Q: What is the target, and where is its site?

A: It is hypoxanthine phosphoribosyltransferase, a purine salvage enzyme, from an unclassified Lactobacillus. The site consists mostly of loops, bordered by strands and a helix. All structures and outcomes here are computed predictions, not measurements.

Q: The target sequence is: MNSDIDKILFNKEEISKKTQKLANQIDCDYGDEEIVTVGILRGALFFMADLLRILNVKLLTDVMVVSSYDESDIVSSGKVIIQKDVSIDIRNRDVLIVEDIVDTGLTLYHVKQHLLDNGAKSVKICTLLDKPTNRKVEITSDYNGFIIPNNFVVGYGLGYANRYRNLDYIGILKPEVYQSKENES

The starting 66-residue minibinder is: MPDYTDAELLDAVYAFFAEYRGKGVEEVRASLAKHLPRSAEDMREQLANLVNIKNILPPDDPAFRR

The two are predicted to dock like this:
């Protein structure tokens, strides 16, 4: 266990088992159809890689990089900025968004609408983690991994200051890791 | 995975999600069903995970402070 981690919420085996369940559900729903999977980087990097490698459905693979607010504005505006859009032509395609966590739902709401506006035939959402009570918009994950409390988590693609994303588990940071940094800022 | 009672599952929901406190089992189930698209078994598994988290990370843990 990384020395900065207070507690492990989900270990590698638990994540793998859940990912297999999600893959089975996706395979069942899509059958022989070809879909475009779109990972929302950076957080979805590890989850998407593991999910896609066990899926049996026919896949095209793409990614997006999205910011939740304008960098020139200190106060969060709730605005979504697409820094890197899909490269694959999604017109008349079934699209599956792969995301690490849904919290407020703002990113997923805007990305889903963006993909539909650009001609996607359908857009569904797969998330590994869900904080169900923090929604600011009406959005539902069609394939939902774990419901979790409103705690801050790291690992398996989830980062704090871009650290810890490479942990093969999901855990809670020790308070001194984030409280000390806030005090020094 | 332990076979938790409905009371234990709901206690975990109330512990972590204050907005559900005082709501009946059907109202909580309906609200969470938006996040559990497959089956009652999937819902129980999700709520069992919350019980497990509650045993590891009680609600008064600093990690739940905003």
């Amino acid at each position: 266990m990384n020395s900065d981690i207070d507690k492990i919420l989900f270990n590698k085996e638990e994540i793998s088992k859940k990912t297999q369940k999600l893959a089975n559900q996706i395979d069942c729903d899509y059958g022989d159809e070809e879909i475009v999977t779109v990972g929302i980087l950076r957080g979805a990097l590890f989850f998407m890689a593991d999910l896609l490698r066990i899926l049996n459905v026919k896949l095209l693979t793409d990614v997006m990089v999205v910011s939740s607010y304008d960098e020139s504005d200190i106060v969060s505006s709730g605005k979504v900025i697409i820094q890197k859009d899909v490269s694959i032509d999604i017109r008349n395609r079934d699209v599956l968004i792969v995301e690490d966590i849904v919290d407020t739902g703002l990113t997923l709401y805007h990305v889903k609408q963006h993909l539909l506006d650009n001609g996607a035939k359908s857009v569904k959402i797969c998330t590994l983690l869900d904080k169900p009570t923090n929604r600011k918009v009406e959005i539902t994950s069609d394939y939902n991994g774990f419901i979790i409390p409103n705690n801050f988590v790291v690992g398996y693609g989830l980062g704090y200051a871009n650290r810890y994303r490479n942990l093969d588990y999901i855990g809670i940071l020790k308070p001194e890791v984030y409280q000390s940094k806030e005090n020094e800022s | 995975m332990p076979d938790y009672t409905d009371a234990e599952l709901l206690d975990a929901v109330y512990a972590f999600f204050a907005e559900y406190r005082g709501k009946g089992v059907e109202e909580v189930r309906a609200s969470l069903a938006k996040h559990l698209p497959r089956s009652a078994e999937d819902m129980r598994e999700q709520l069992a995970n919350l019980v497990n988290i509650k045993n590891i990370l009680p609600p008064d843990d600093p990690a739940f402070r905003r």

How do they meet?

A: Binder F17 lies against target P132, T133, I147 and P149, while binder F16, L50 and I53 add nonpolar contacts along target I147 to P149. Binder Q46 hydrogen bonds to the target backbone at G145 and I147, and binder E45 forms salt bridges with target K18 and K21.

Q: In the first trial, does L9M+E45D raise, lower or preserve binding?

A: It raises predicted binding and becomes the current lead. Binder position 9 has no steady contact before or after. The shorter D45 keeps the salt bridge to target K21 but loses K18. The pose shifts, bringing binder Y20, R21 and K34 to target P149, T133 and E138, respectively. The gain may come from that rearrangement, and neither mutation can be credited alone.

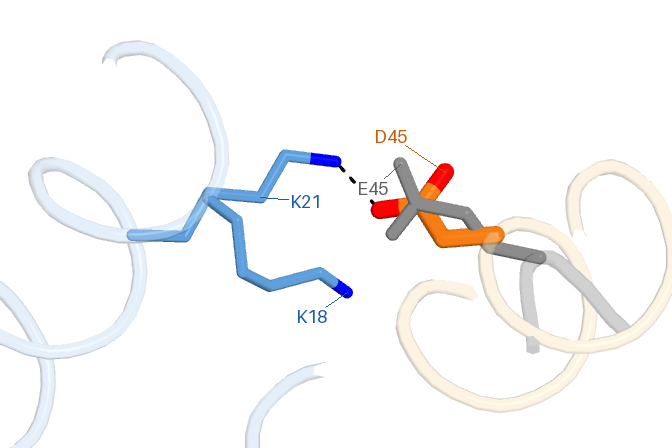
E45D beside target K18 and K21, with the old side chain gray, the new one orange and target residues blue. Dashes in these pictures mark polar contacts in a single prediction; the description keeps to bonds found in a majority of the models.

Q: How does S31D+L36I+D45E rate: helps, hurts or neutral?

A: It hurts in the prediction, so the current lead stays. Binder position 31 makes no lasting contact either way, and I36 loses leucine's faint touch on target I147. E45 regains target K18 alongside K21, so the contacts do not readily explain the decline.

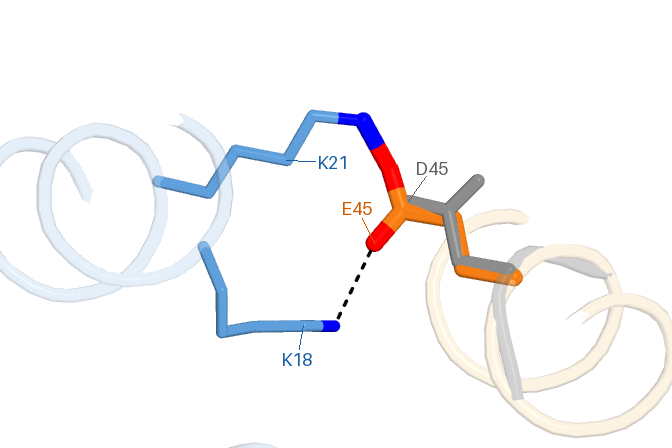
D45E near target K18 and K21.

Q: Is D45M+Q46N harmful or helpful to the complex?

A: Very harmful, as modelled, leaving no reliable pose. Methionine removes the charge that pairs with target K21, and asparagine may be too short to reach the target backbone at G145 and I147. Either loss could be responsible.

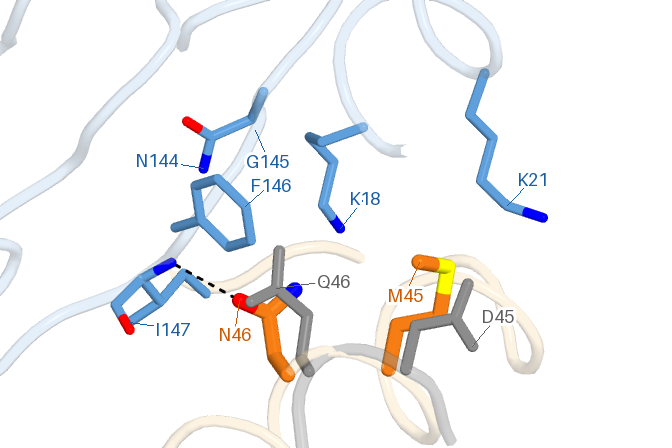
Q46N and D45M with target K18, K21 and N144 to I147.

Q: What does D6E+L36I+D45E do to binding?

A: It roughly preserves predicted binding and is not kept. Binder position 6 has no steady partner, I36 gives up the light contact with target I147, and E45 reaches both target lysines. Binder H35 also leaves target P132, so gains and losses may cancel.

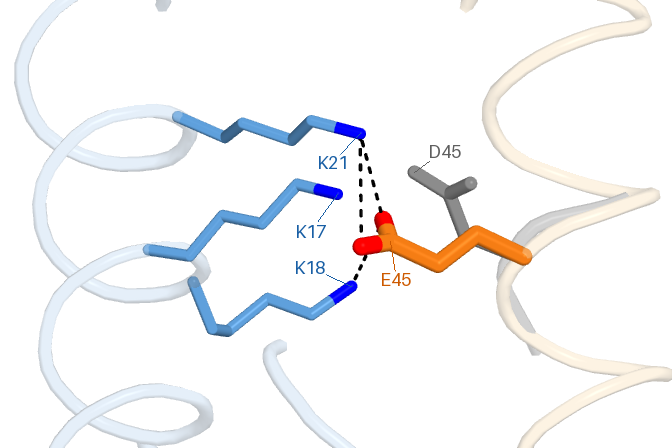
D45E with target K17, K18 and K21.

Q: Does A40G+I53M help, hurt or make no difference?

A: It hurts badly in the prediction, and the binder cannot be placed with confidence. In the current lead, I53 rests on target F10, I148 and P149, where flexible methionine may fit less well. A40 has no steady contact, but glycine could loosen the binder's third helix.

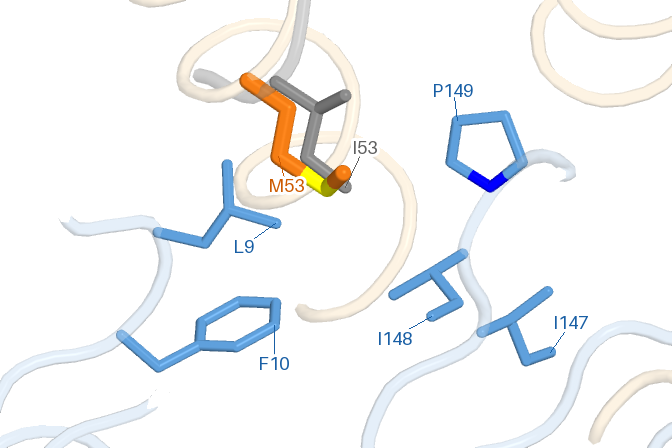
I53M among target L9, F10 and I147 to P149.

Q: Is L50R+D61N+F64E helpful or harmful?

A: Very harmful by prediction, with no dependable pose. Beforehand, binder L50 grazes target I147, D61 pairs with target K7, and F64 covers target P149 to N151. Charging two nonpolar positions while removing a salt bridge offers several possible causes.

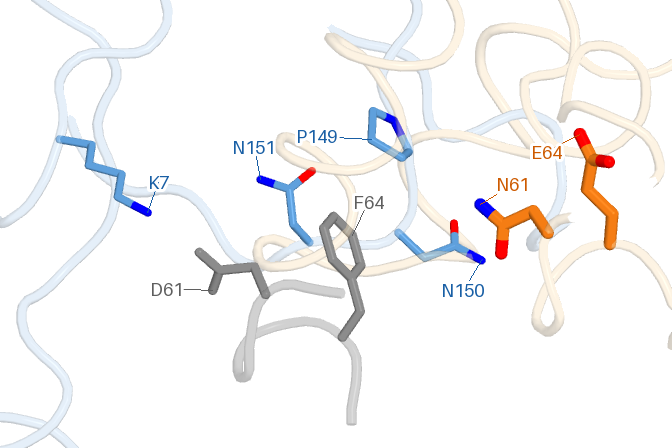
F64E and D61N, laid onto the earlier pose, with target K7 and P149 to N151.

Q: Does L36I+M43F raise, lower or preserve binding?

A: It lowers predicted binding. I36 sits more fully on target I147 than leucine does, and binder position 43 has no steady contact in either form. Binder D61 comes near target D6, and repulsion between these acids may contribute.

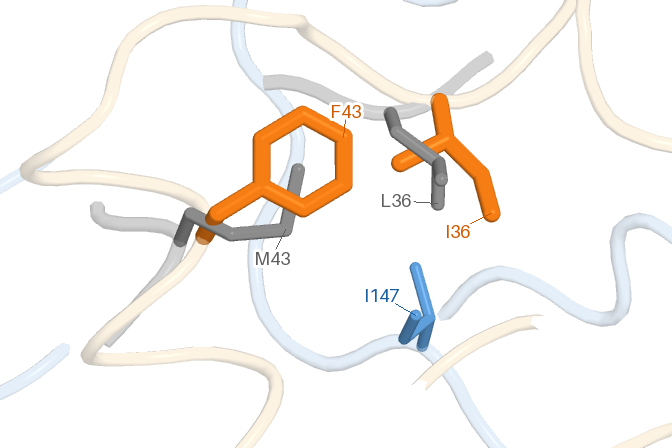
L36I and M43F with target I147.

Q: How would you rate R21L+H35N+L50F?

A: Neutral in the prediction, so the current lead stands. L21 trades arginine's hydrogen bonds with target T133 for contact with P149. N35 trades packing against target P132 and R135 for a hydrogen bond to the S141 backbone. F50 engages target I147 more fully, but binder Q46 loses its hydrogen bond there. The exchanges appear to balance.

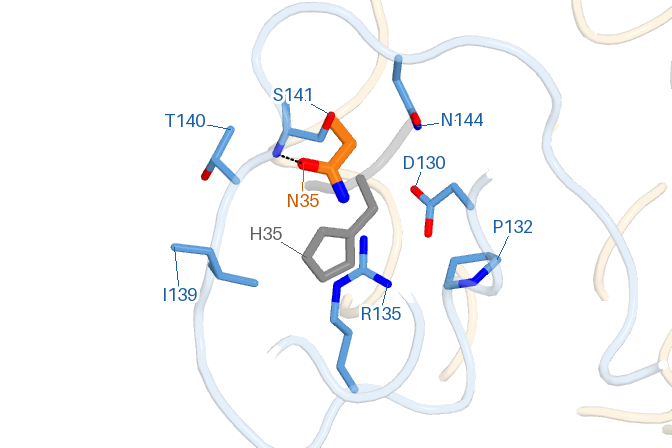
H35N with target residues including P132, R135 and S141.

Q: Does D6E+R38L+D45E harm or help the complex?

A: It is predicted to help and becomes the current lead. E6 still has no steady partner, E45 keeps the bridge to target K21, and L38 brushes target N144 where arginine has no lasting contact. The pose shifts: binder H35 forms a backbone hydrogen bond with target S141, and binder L36 reaches target D130. Since D6E and D45E also appear in a neutral trial, R38L may matter, though that trial includes L36I too.

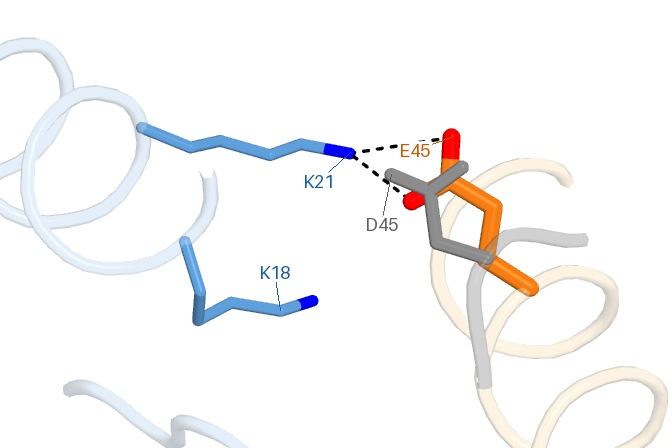
D45E beside target K18 and K21.

Q: Is binding raised, lowered or preserved by F17Q+I56M+L57F?

A: Predicted binding falls sharply. F17 spans target P132, T133, I147 and P149, whereas Q17 holds only T133, albeit with a hydrogen bond. Binder M56 and F57 make fuller contacts around target K7, but binder D61 loses its hydrogen bond to target N151. Losing the ring at position 17 is a plausible cause, though not an isolated one.

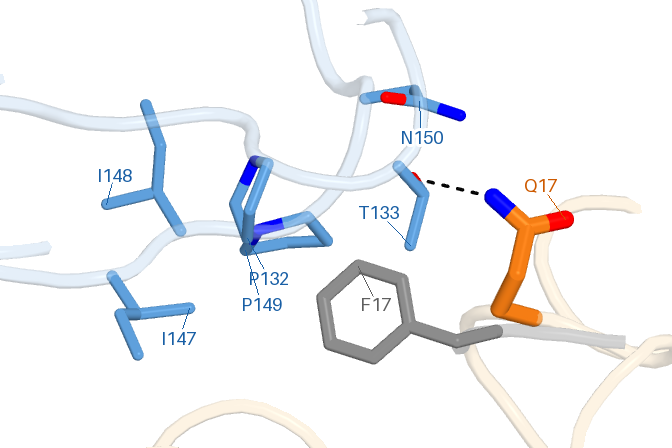
F17Q with target P132, T133 and I147 to N150.

Q: Does L36I+I53R help or hurt, or is it neutral?

A: It hurts greatly, as computed. I36 keeps leucine's partners. R53 leaves target P149 for L9 and F10, adding a salt bridge with target E14. The pose moves, separating binder F17 from target P132 and binder L50 from target I147. The new polar contacts seem a poor exchange for that packing.

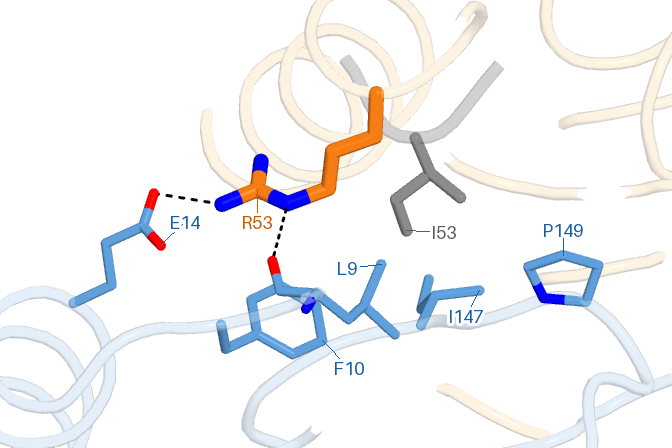
I53R with target L9, F10, E14, I147 and P149.

Q: Is F17L+K34M harmful or helpful?

A: Very harmful in the prediction. L17 retains target T133 and I147 but loses both prolines, and binder F16 slips off target P149. M34 goes from skimming target T140 to a backbone hydrogen bond there and contact with E138. Leucine may be too small to replace the ring, although K34M could share the blame.

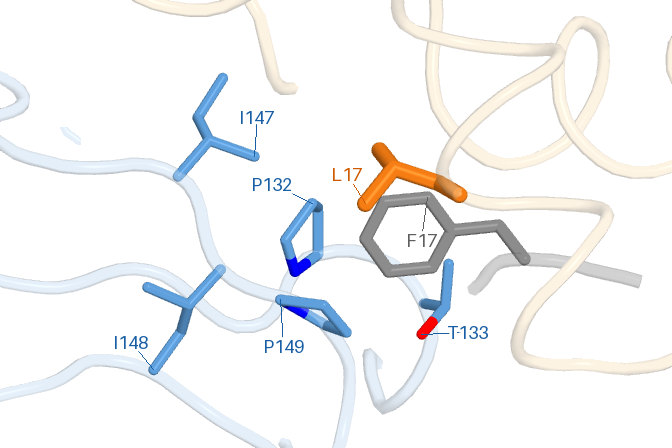
F17L with target P132, T133 and I147 to P149.

Q: Does I56R+D61L raise, lower or preserve binding?

A: It lowers predicted binding by a wide margin. I56 only skims target K7 to L9, while R56 bonds to the L9 backbone and pairs with target E14. L61 loses aspartate's hydrogen bond to target N151, and the pose shifts. As with I53R, reaching toward E14 may pull the binder out of position.

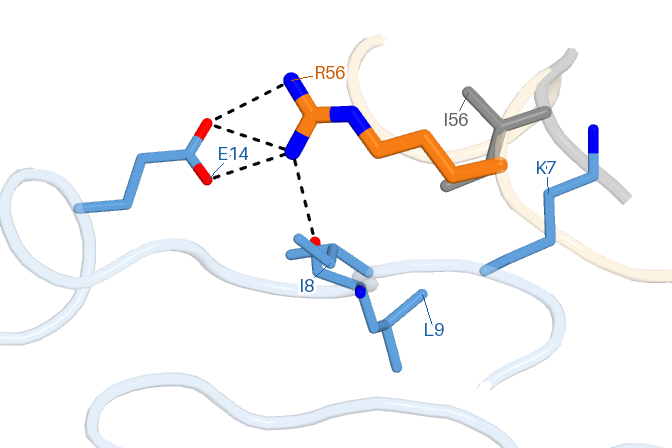
I56R with target K7, I8, L9 and E14.

Q: How does L36R+D42N rate?

A: It hurts, as modelled. L36 lies against target D130, N144 and I147, but arginine finds no steady partner. N42 gives up the salt bridge with target K21 for a glancing contact with Q25. The pose moves, and both losses plausibly count.

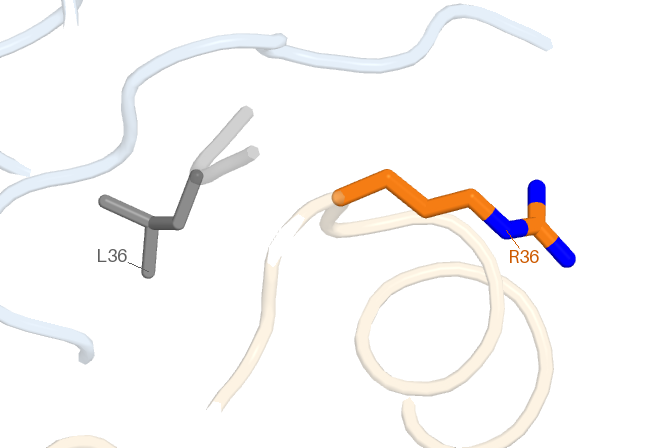
L36R, with the old binder laid onto the new pose and no target residue close enough to draw.

Q: On the current lead, is L36I+M43F harmful or helpful?

A: Helpful by prediction, and it becomes the current lead. I36 keeps target N144 and I147 while releasing D130, and binder L32 gains contact with target I147. F43, like methionine, has no steady target contact, so any effect may be through the binder's fold. The same pair hurts before D6E+R38L+D45E is adopted, so its predicted value depends on the background.

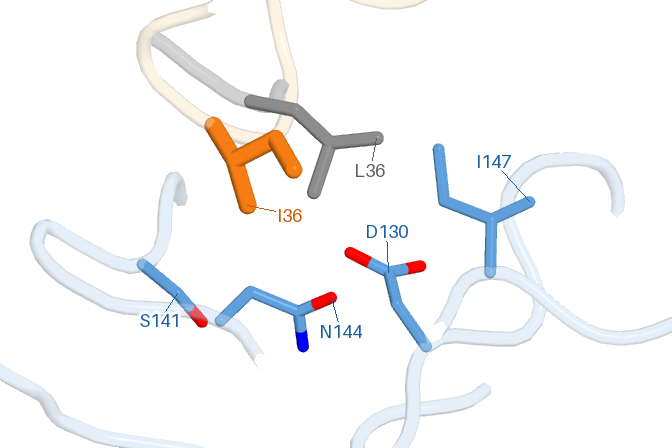
L36I with target D130, S141, N144 and I147.

Q: What does L32E+Q46L do to binding?

A: It lowers predicted binding severely, and no trustworthy pose emerges. Glutamate puts a charge where L32 meets nonpolar target P132 and I147. Leucine's side chain cannot make Q46's hydrogen bonds to the target backbone at G145 and I147. Either change could undo the interface.

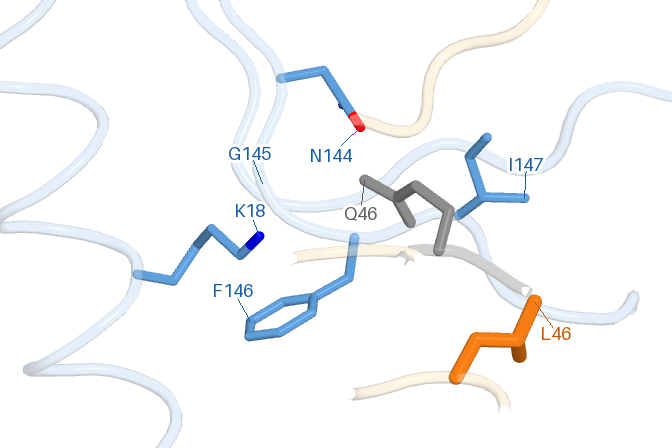
Q46L, laid onto the earlier pose, with target K18 and N144 to I147.

Q: Which design is best overall?

A: The one carrying D6E+L9M+L36I+R38L+M43F, with position 45 back at glutamate. It is predicted to be far better than the start, with a confidently modelled interface. Its sequence is: MPDYTEAEMLDAVYAFFAEYRGKGVEEVRASLAKHIPLSAEDFREQLANLVNIKNILPPDDPAFRR

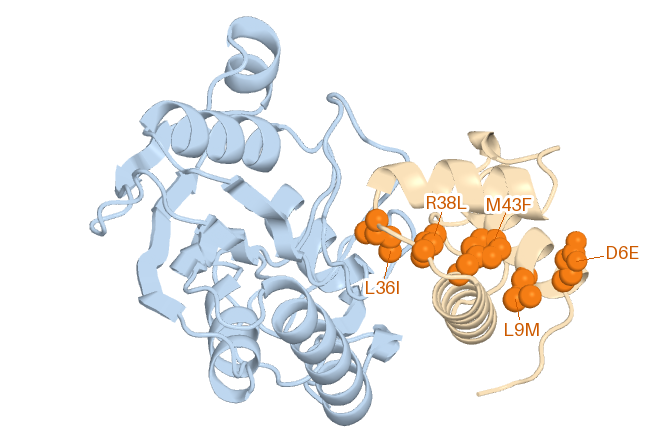
The whole final complex, with the target pale blue, the binder pale orange and side chains that differ from the start as orange spheres.

Q: What does this target want from a binder?

A: The predictions favor nonpolar cover over target P132, I147 and P149: an aromatic ring at binder position 17, supported by F16, L32, I53 and leucine or isoleucine at 36. They also favor glutamine at binder 46, whose amide reaches the target backbone at G145 and I147. Around that core, they favor acids at binder 42 and 45 facing the lysines of the target helix, binder H35 beside target S141, and binder D61 near target N151.

They disfavor shrinking F17, replacing Q46 or I53, charging the nonpolar contact positions, and extending arginines toward target E14 at the expense of the pose. Every trial combines mutations, so these preferences are inferences, and a mutation that fares poorly in one background can deserve another look once the pose changes.